The target is a KTSC domain-containing protein from Alteribacter.

Target sequence: MLNQPVKQTYYKVHKVTNSIEQKTVEHERTLTMDQNEIQTAHRSFKFKDVFDISYRPLQEEEGLLYLHTSKGVYSYMVKDDPAPFIDAFKKLDRQES

Starting binder, a 74-residue minibinder: SEEEEEVDEDGDSEVEDFDIQVRVLKRVVKKYIRKSSSKTRRKLRRILRAAESVKSVSQVKRLFRALKEVLEED

The two are predicted to dock like this:
Amino acid sequence: MLNQPVKQTYYKVHKVTNSIEQKTVEHERTLTMDQNEIQTAHRSFKFKDVFDISYRPLQEEEGLLYLHTSKGVYSYMVKDDPAPFIDAFKKLDRQES
Amino acid sequence: SEEEEEVDEDGDSEVEDFDIQVRVLKRVVKKYIRKSSSKTRRKLRRILRAAESVKSVSQVKRLFRALKEVLEED
């Protein structure tokens, strides 16, 4: 049981491309989790609709956090260690089963 | 044109890669097969078999919805 929401910083990355250049833009966002829901900047998943959370490291300080949901798989680029967020999910998931 | 306005916020990192989506679906279904009763397990195996023949992300999403329905019935 969590007394406060658990948070994970992620980055929304997109490329802006024209005929002569490519640019990468990063926006800092937050995943917030409690026993009822997991929220992103613009979307909310009911906690029961998230089947699992996994992590794929890409580099030493960068990786992809995957939400496995009833609406599909969502990935979030993270730079902070997501272990606390994943561990909190596993703790809440065990309590819900 | 205005690419930043065309970035779908609900596509807020929605994975469009078919192979990733299928791999995750199969992994999740197998997890629940191991944790479920025989009745629920039979339904989950049908989803797993369907996952072996999917050809698009939209088909995978339908199977994720089917998975949710099976789990909610228990």

Nothing here was measured in a lab: structures and outcomes alike are computed predictions.

What happens when the starting binder takes E14D and V24L together? The pair is predicted to boost binding greatly. The model could not place the starting binder reliably, but now L24, in the binder's second helix, rests against target Y66, H68 and V73. D14, in a loop, finds no consistent partner. Leucine reaches farther than valine and plausibly fits this aromatic and nonpolar patch better, though the two mutations are not tested apart. Both are kept, and this design becomes the current lead.

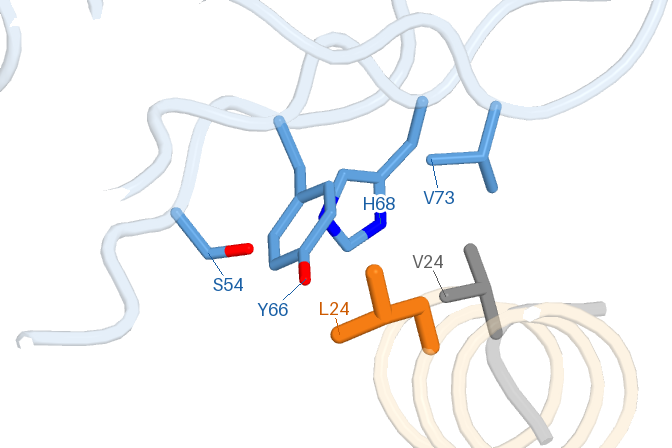
Binder V24L beside target S54, Y66, H68 and V73, with the old side chain in gray, the new one in orange and target residues in blue. The close-ups each come from a single predicted structure, whose polar contacts are dashed; a bond that most other predictions lack is treated as absent in the text.

How do Q21G and K35A, both in the second helix, change things? By the model, this variant is far less likely to bind, and it has no dependable pose. In the current lead, Q21 lies against target V73, while K35 only grazes target D93 and S97. Glycine removes the side chain and tends to loosen a helix, so Q21G is a reasonable suspect, but K35A may share the blame. Neither is kept.

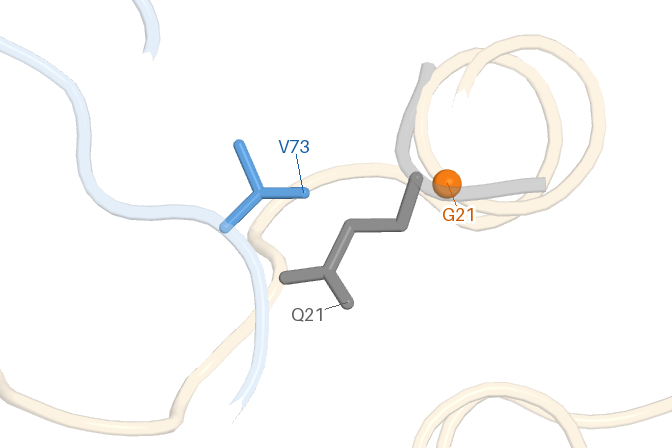
Q21G near target V73, with the variant laid onto the earlier design's pose.

What about K68F, in the binder's fourth helix? It underperforms badly in silico and is dropped. The lysine sits against target D49 and S70 and forms a salt bridge with D49. With phenylalanine there, the model can no longer settle on a placement. An uncharged ring cannot pair with aspartate, which suggests that this polar spot favors a positive charge.

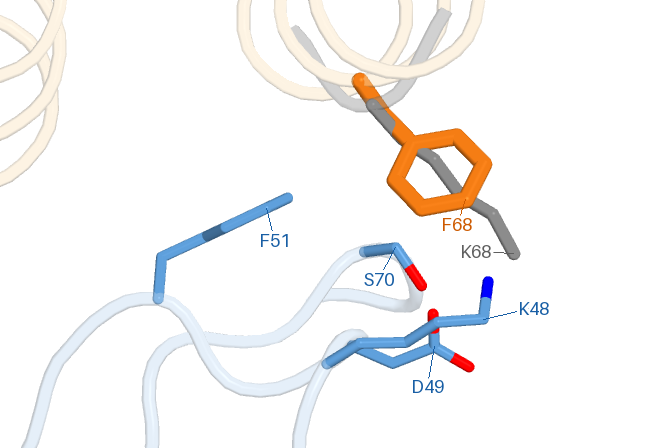
K68F with target K48, D49, F51 and S70.

Suppose the next round makes L24E: how does the binder fare? It comes out behind in the prediction. Glutamate forms a salt bridge with target R56 and a hydrogen bond to target H68, and still touches H68 and V73, but leucine's contact with Y66 is gone. Elsewhere, binder D12 gains a hydrogen bond to the backbone of target H42, while binder K31 loses its salt bridge with target D93. The new polar bonds apparently do not repay the lost packing and charge pairing, so L24 stays.

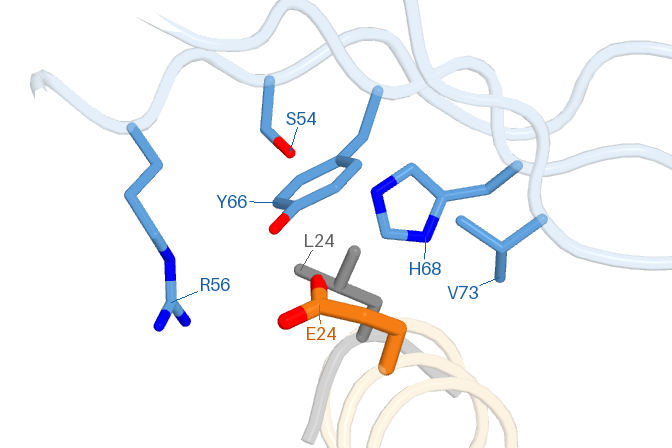
L24E among target S54, R56, Y66, H68 and V73.

What follows from pairing E3N with E9N? Predicted binding is about the same. Binder position 3, in the N-terminal loop, has no lasting contact as either residue, and position 9, in the first helix, just brushes target K12 before and after. These charges seem to contribute little here, and the current lead is unchanged.

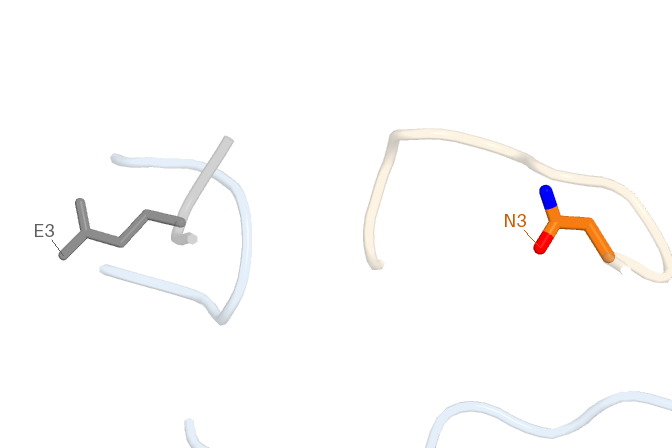
E3N, with the old binder laid onto the new pose and no target residue near enough to draw.

And S13Y, in the first helix? This variant far outperforms the current lead in silico and replaces it. Serine had no regular contact, whereas tyrosine nestles against target Y10, K12 and Y76 and hydrogen-bonds to target R29. Its backbone also bonds with the backbone of target S75, and binder D8 comes to rest on target K12. A large ring with a polar tip suits a surface of tyrosines and long basic side chains, and it probably anchors this part of the binder to the target's strands.

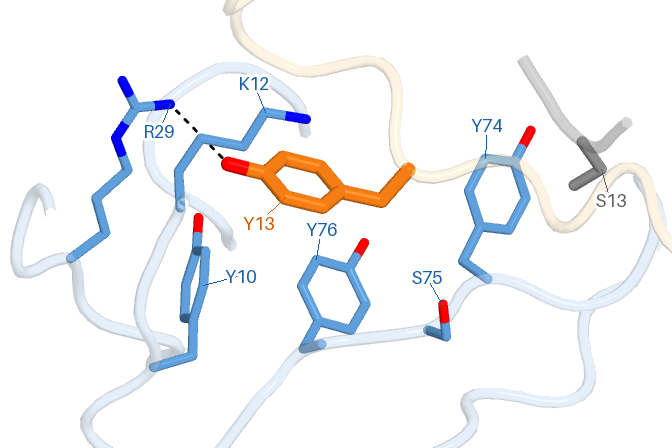
S13Y with target Y10, K12, R29, Y74, S75 and Y76, the old binder laid onto the new pose.

What does E6I do in the N-terminal loop? It is predicted to diminish binding sharply and is set aside. Isoleucine leans on target H14, which glutamate hardly reached. However, binder D8 leaves target K12, and binder Y13 loses its packing with target Y10 and Y76. The local gain seems to come at the price of a more valuable contact nearby.

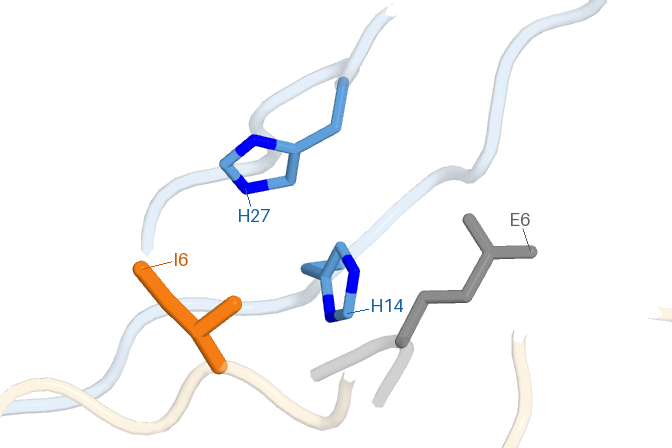
E6I near target H14 and H27, with the old binder laid onto the new pose.

How does the same loop respond to D8W? The design falls far behind in the prediction, so D8 remains. Aspartate touched target K12 and formed a salt bridge with target R29. Tryptophan covers target K12 and H14 but cannot make that bridge. Binder D12 picks up contacts with target T40 and Y76, yet binder Y13 again comes away from target Y10 and Y76. A small acid probably suits these basic neighbors better and leaves the tyrosine well seated.

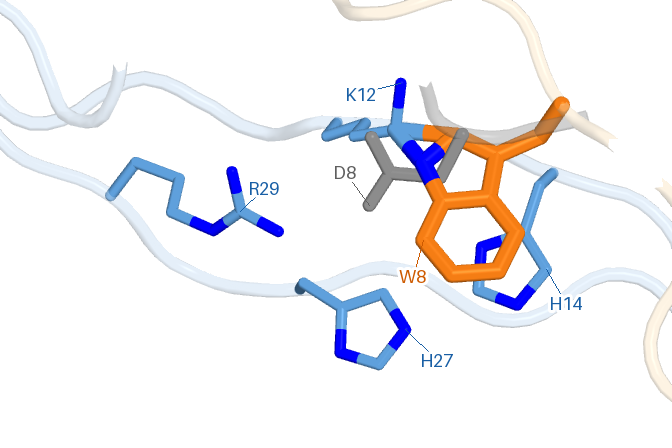
D8W with target K12, H14, H27 and R29.

What if D8R is combined with D12E? The model rates this binder much less likely to bind, and both mutations are discarded. Arginine at binder position 8 keeps neither of aspartate's contacts, perhaps because target K12 and R29 repel it. In the first helix, D12 had no stable partner, while the longer E12 lies against target R43, Y74 and Y76, with a salt bridge to R43 and a hydrogen bond to Y76. But the pose shifts, and binder Y13 loses target Y10, K12 and Y76. Either mutation could be responsible.

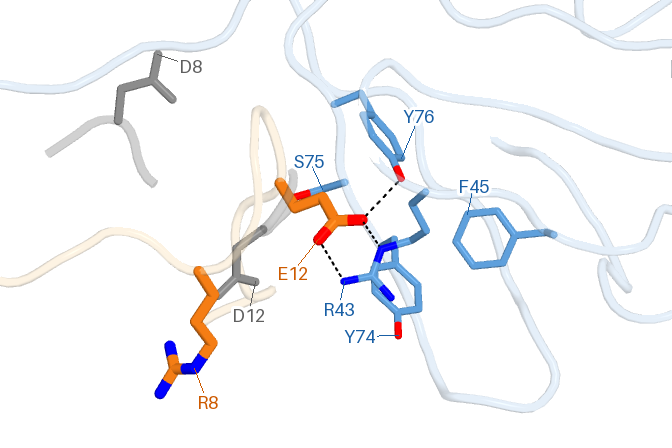
D12E and D8R, with target R43, F45, Y74, S75 and Y76 drawn and the old binder laid onto the new pose.

Where does D10Y, in the first helix, leave the binder? It is predicted to diminish binding greatly and is not retained. The aspartate only skimmed target H42. With tyrosine, the binder moves into a different pose and position 10 forms a backbone-to-backbone hydrogen bond with target V13. Binder Y13 is pulled off target Y10, K12 and Y76, so the added bulk appears to disturb the existing fit.

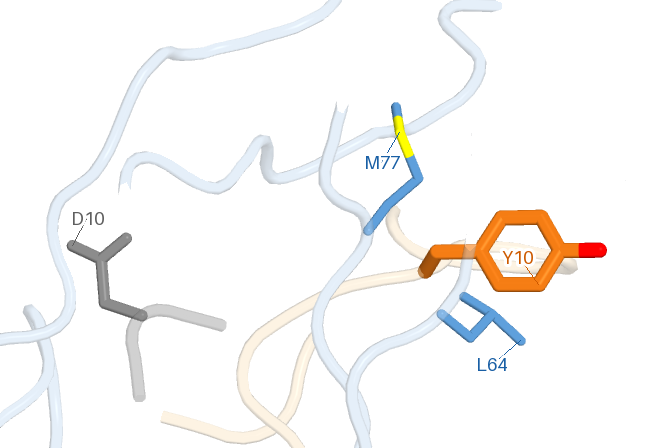
D10Y with target L64 and M77, the old binder laid onto the new pose.

How do two loop mutations, E5A and V15W, play out together? They underperform severely in silico, leaving no trustworthy pose, and neither goes forward. Binder E5 had no persistent contact. V15, by contrast, tucks against target Y66, V73, Y74 and S75, and its backbone hydrogen-bonds with that of V73. Tryptophan may be too large for this snug site, although this round does not isolate its effect.

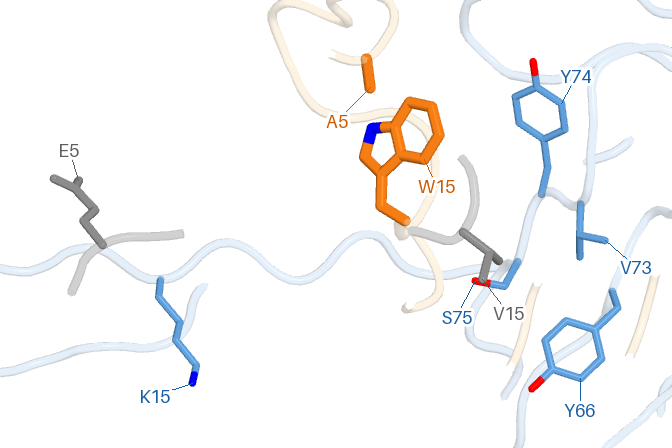
V15W and E5A, with target K15, Y66, V73, Y74 and S75 drawn.

What is the effect of E3F, near the binder's N-terminus? It comes out far behind in the prediction and is rejected. Neither side chain holds on to the target, yet binder D8 loses target K12, and binder Y13 loses target Y10 and Y76. Asparagine was tolerated here in an earlier lead, so the aromatic ring may matter more than the missing charge. The contacts do not explain how the effect spreads.

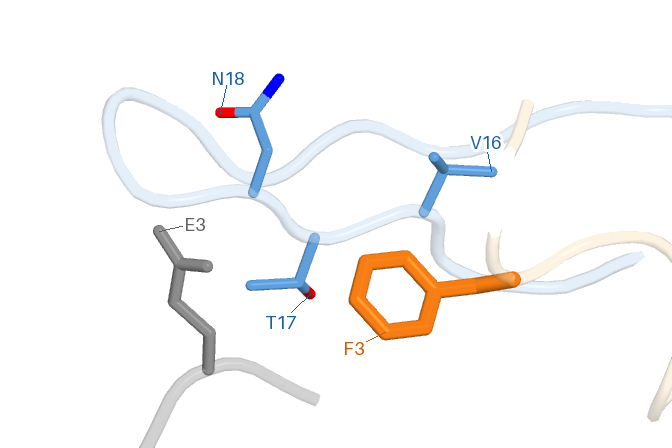
E3F near target V16, T17 and N18, with the old binder laid onto the new pose.

How does V28S, in the second helix, compare? By the model, it is more likely to bind, and it becomes the current lead. Valine pressed against target F51 and H68, whereas serine hydrogen-bonds to H68. Target D52 changes salt-bridge partner from binder K31 to binder R27, and binder D8 stops packing on target K12. A small hydroxyl group seems a better match for the histidine and may let the helix settle slightly differently.

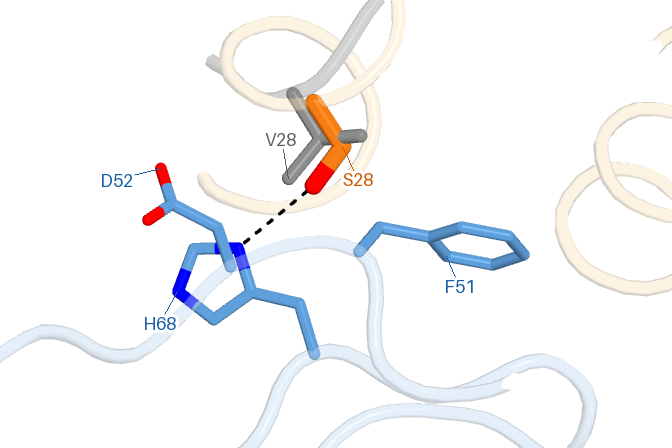
V28S with target F51, D52 and H68.

What comes of making K31F and K68Q together? The combination is predicted to diminish binding steeply, and the model finds no convincing pose. Binder K31, in the second helix, hydrogen-bonds to the backbone of target F51 and pairs with target D93. Binder K68 lies along target D49, F51 and S70 and pairs with D49. Neither replacement can form a salt bridge. The result agrees with K68F in pointing to a need for positive charge, but the share due to K31F is unknown. Both lysines stay.

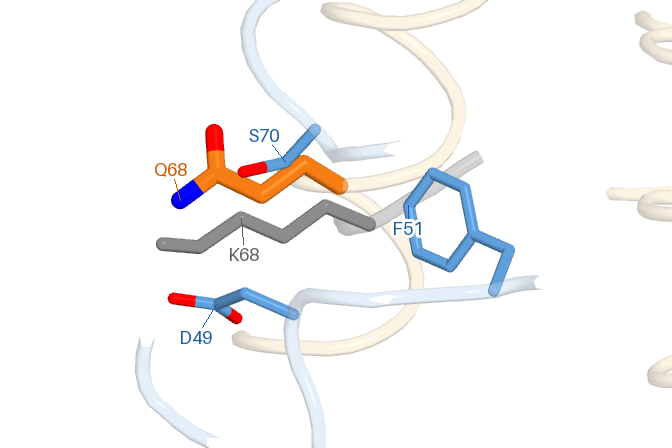
K68Q with target D49, F51 and S70.

What does a round with only E2N show? The variant comes out roughly level in the prediction and is not adopted. This position in the binder's N-terminal loop makes no sustained contact as glutamate or asparagine, so its charge probably matters little.

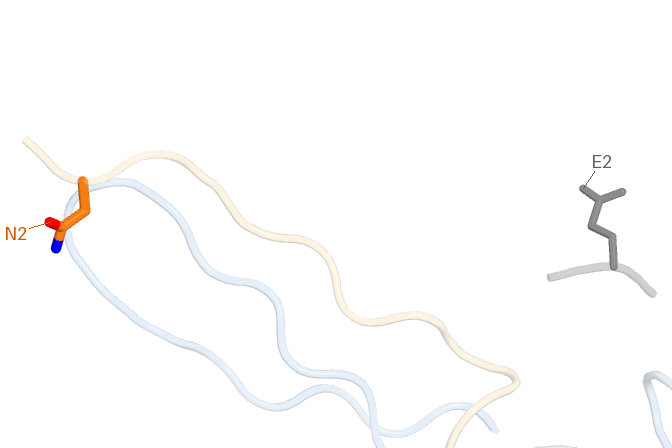
E2N, with the old binder laid onto the new pose and no target residue within drawing range.

And E5H, farther along that loop? It performs about as well in silico as the current lead, which stands. Histidine gives up glutamate's faint touch on target H14, while neighboring binder E6 gains a salt bridge with target R29. This tolerance adds to the suspicion that V15W drove the earlier paired result, though alanine at position 5 is never tested alone.

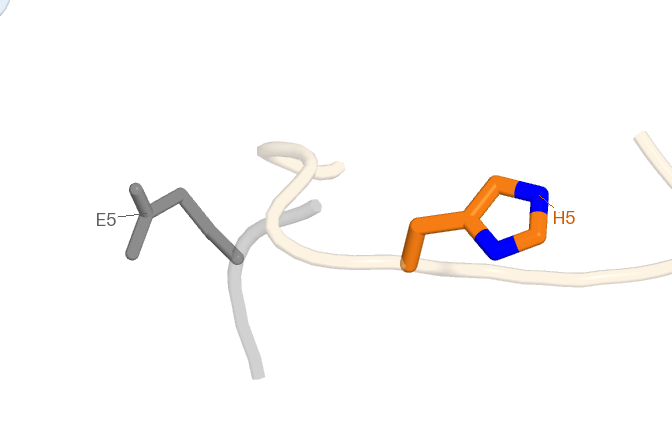
E5H, with the old binder laid onto the new pose and no target residue close enough to show.

What happens with Q21Y in the second helix? The binder is far less likely to bind, by the model, so Q21 is retained. Like glutamine, tyrosine touches target V73 and hydrogen-bonds to its backbone, and it also reaches target G72. Binder D10 gains hydrogen bonds to target Y10 and T40, but binder D12 loses its salt bridge with target K12, and binder Y13 slips off target Y10 and Y76. The bulkier residue may nudge the first helix out of place. Together with the glycine variant, this suggests that glutamine is about the size the site accepts.

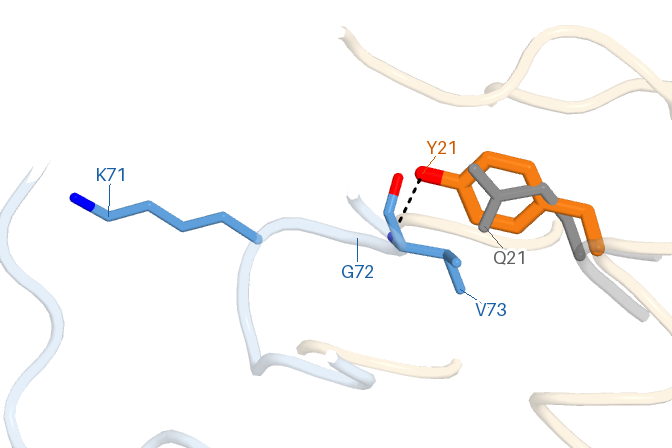
Q21Y with target K71, G72 and V73.

How do D10I and L24Q fare as a pair? They underperform heavily in silico, and neither is kept. In the current lead, binder D10 sits against target R43 in a salt bridge, whereas isoleucine only glances off target K12. Binder Q24 adds side-chain hydrogen bonds to target S54 and H68 and keeps leucine's contacts with H68 and V73, but loses Y66, just as glutamate did. The pose shifts, and binder D12 swaps its salt bridge from target K12 to R43. The effects cannot be separated, though both echo earlier losses at these positions.

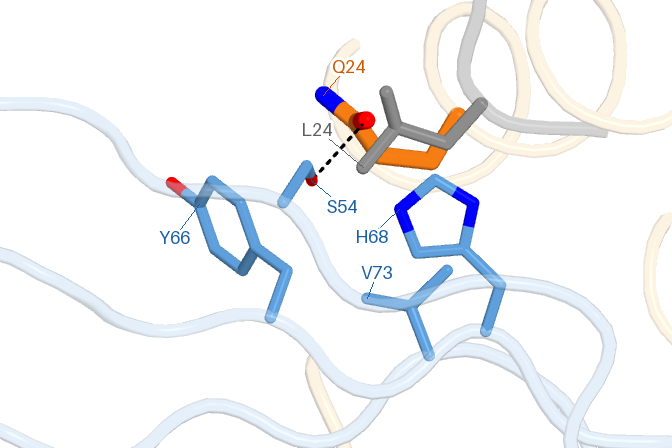
L24Q with target S54, Y66, H68 and V73.

The best design overall carries S13Y, E14D, V24L and V28S. It comes out far ahead of the start in the prediction, with a confidently modelled interface.

Final sequence: SEEEEEVDEDGDYDVEDFDIQVRLLKRSVKKYIRKSSSKTRRKLRRILRAAESVKSVSQVKRLFRALKEVLEED

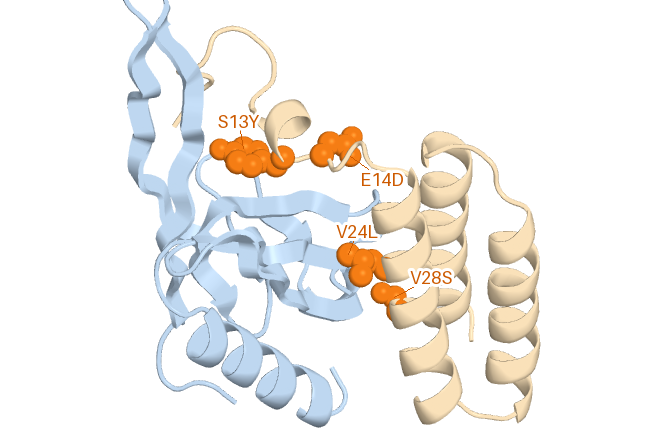
The whole final complex, with the target in pale blue, the binder in pale orange and the side chains that differ from the start as orange spheres.

For this target, the predictions favor nonpolar and aromatic packing on its strands, flanked by matched charges. Binder position 13 wants a tyrosine, finally seated on target Y10, Y74 and Y76. A compact V15 and a leucine at 24 cover target Y66 and V73, and the backbones of binder residues 13 and 15 bond to the target's strand. Glutamine suits position 21, and a small hydrogen-bonding serine at 28 suits target H68. Binder Y32, F64, L67 and L71 gather around target F51, though none was varied.

Around that core, the modelled complex pairs binder K68 with target D49, binder K31 and K35 with target D93, and binder R27 with target D52. Aspartates at binder positions 10 and 12 meet target R43 and K12, and aspartate is also the preferred residue among those tried at 8.

The predictions argue against polar replacements at binder position 24, removing the charge at 68, and bulky rings at 8, 10, 21 and probably 15. The N-terminal loop tolerates some polar swaps, but not the hydrophobic E3F or E6I. Above all, they disfavor new contacts that come at the cost of unseating binder Y13.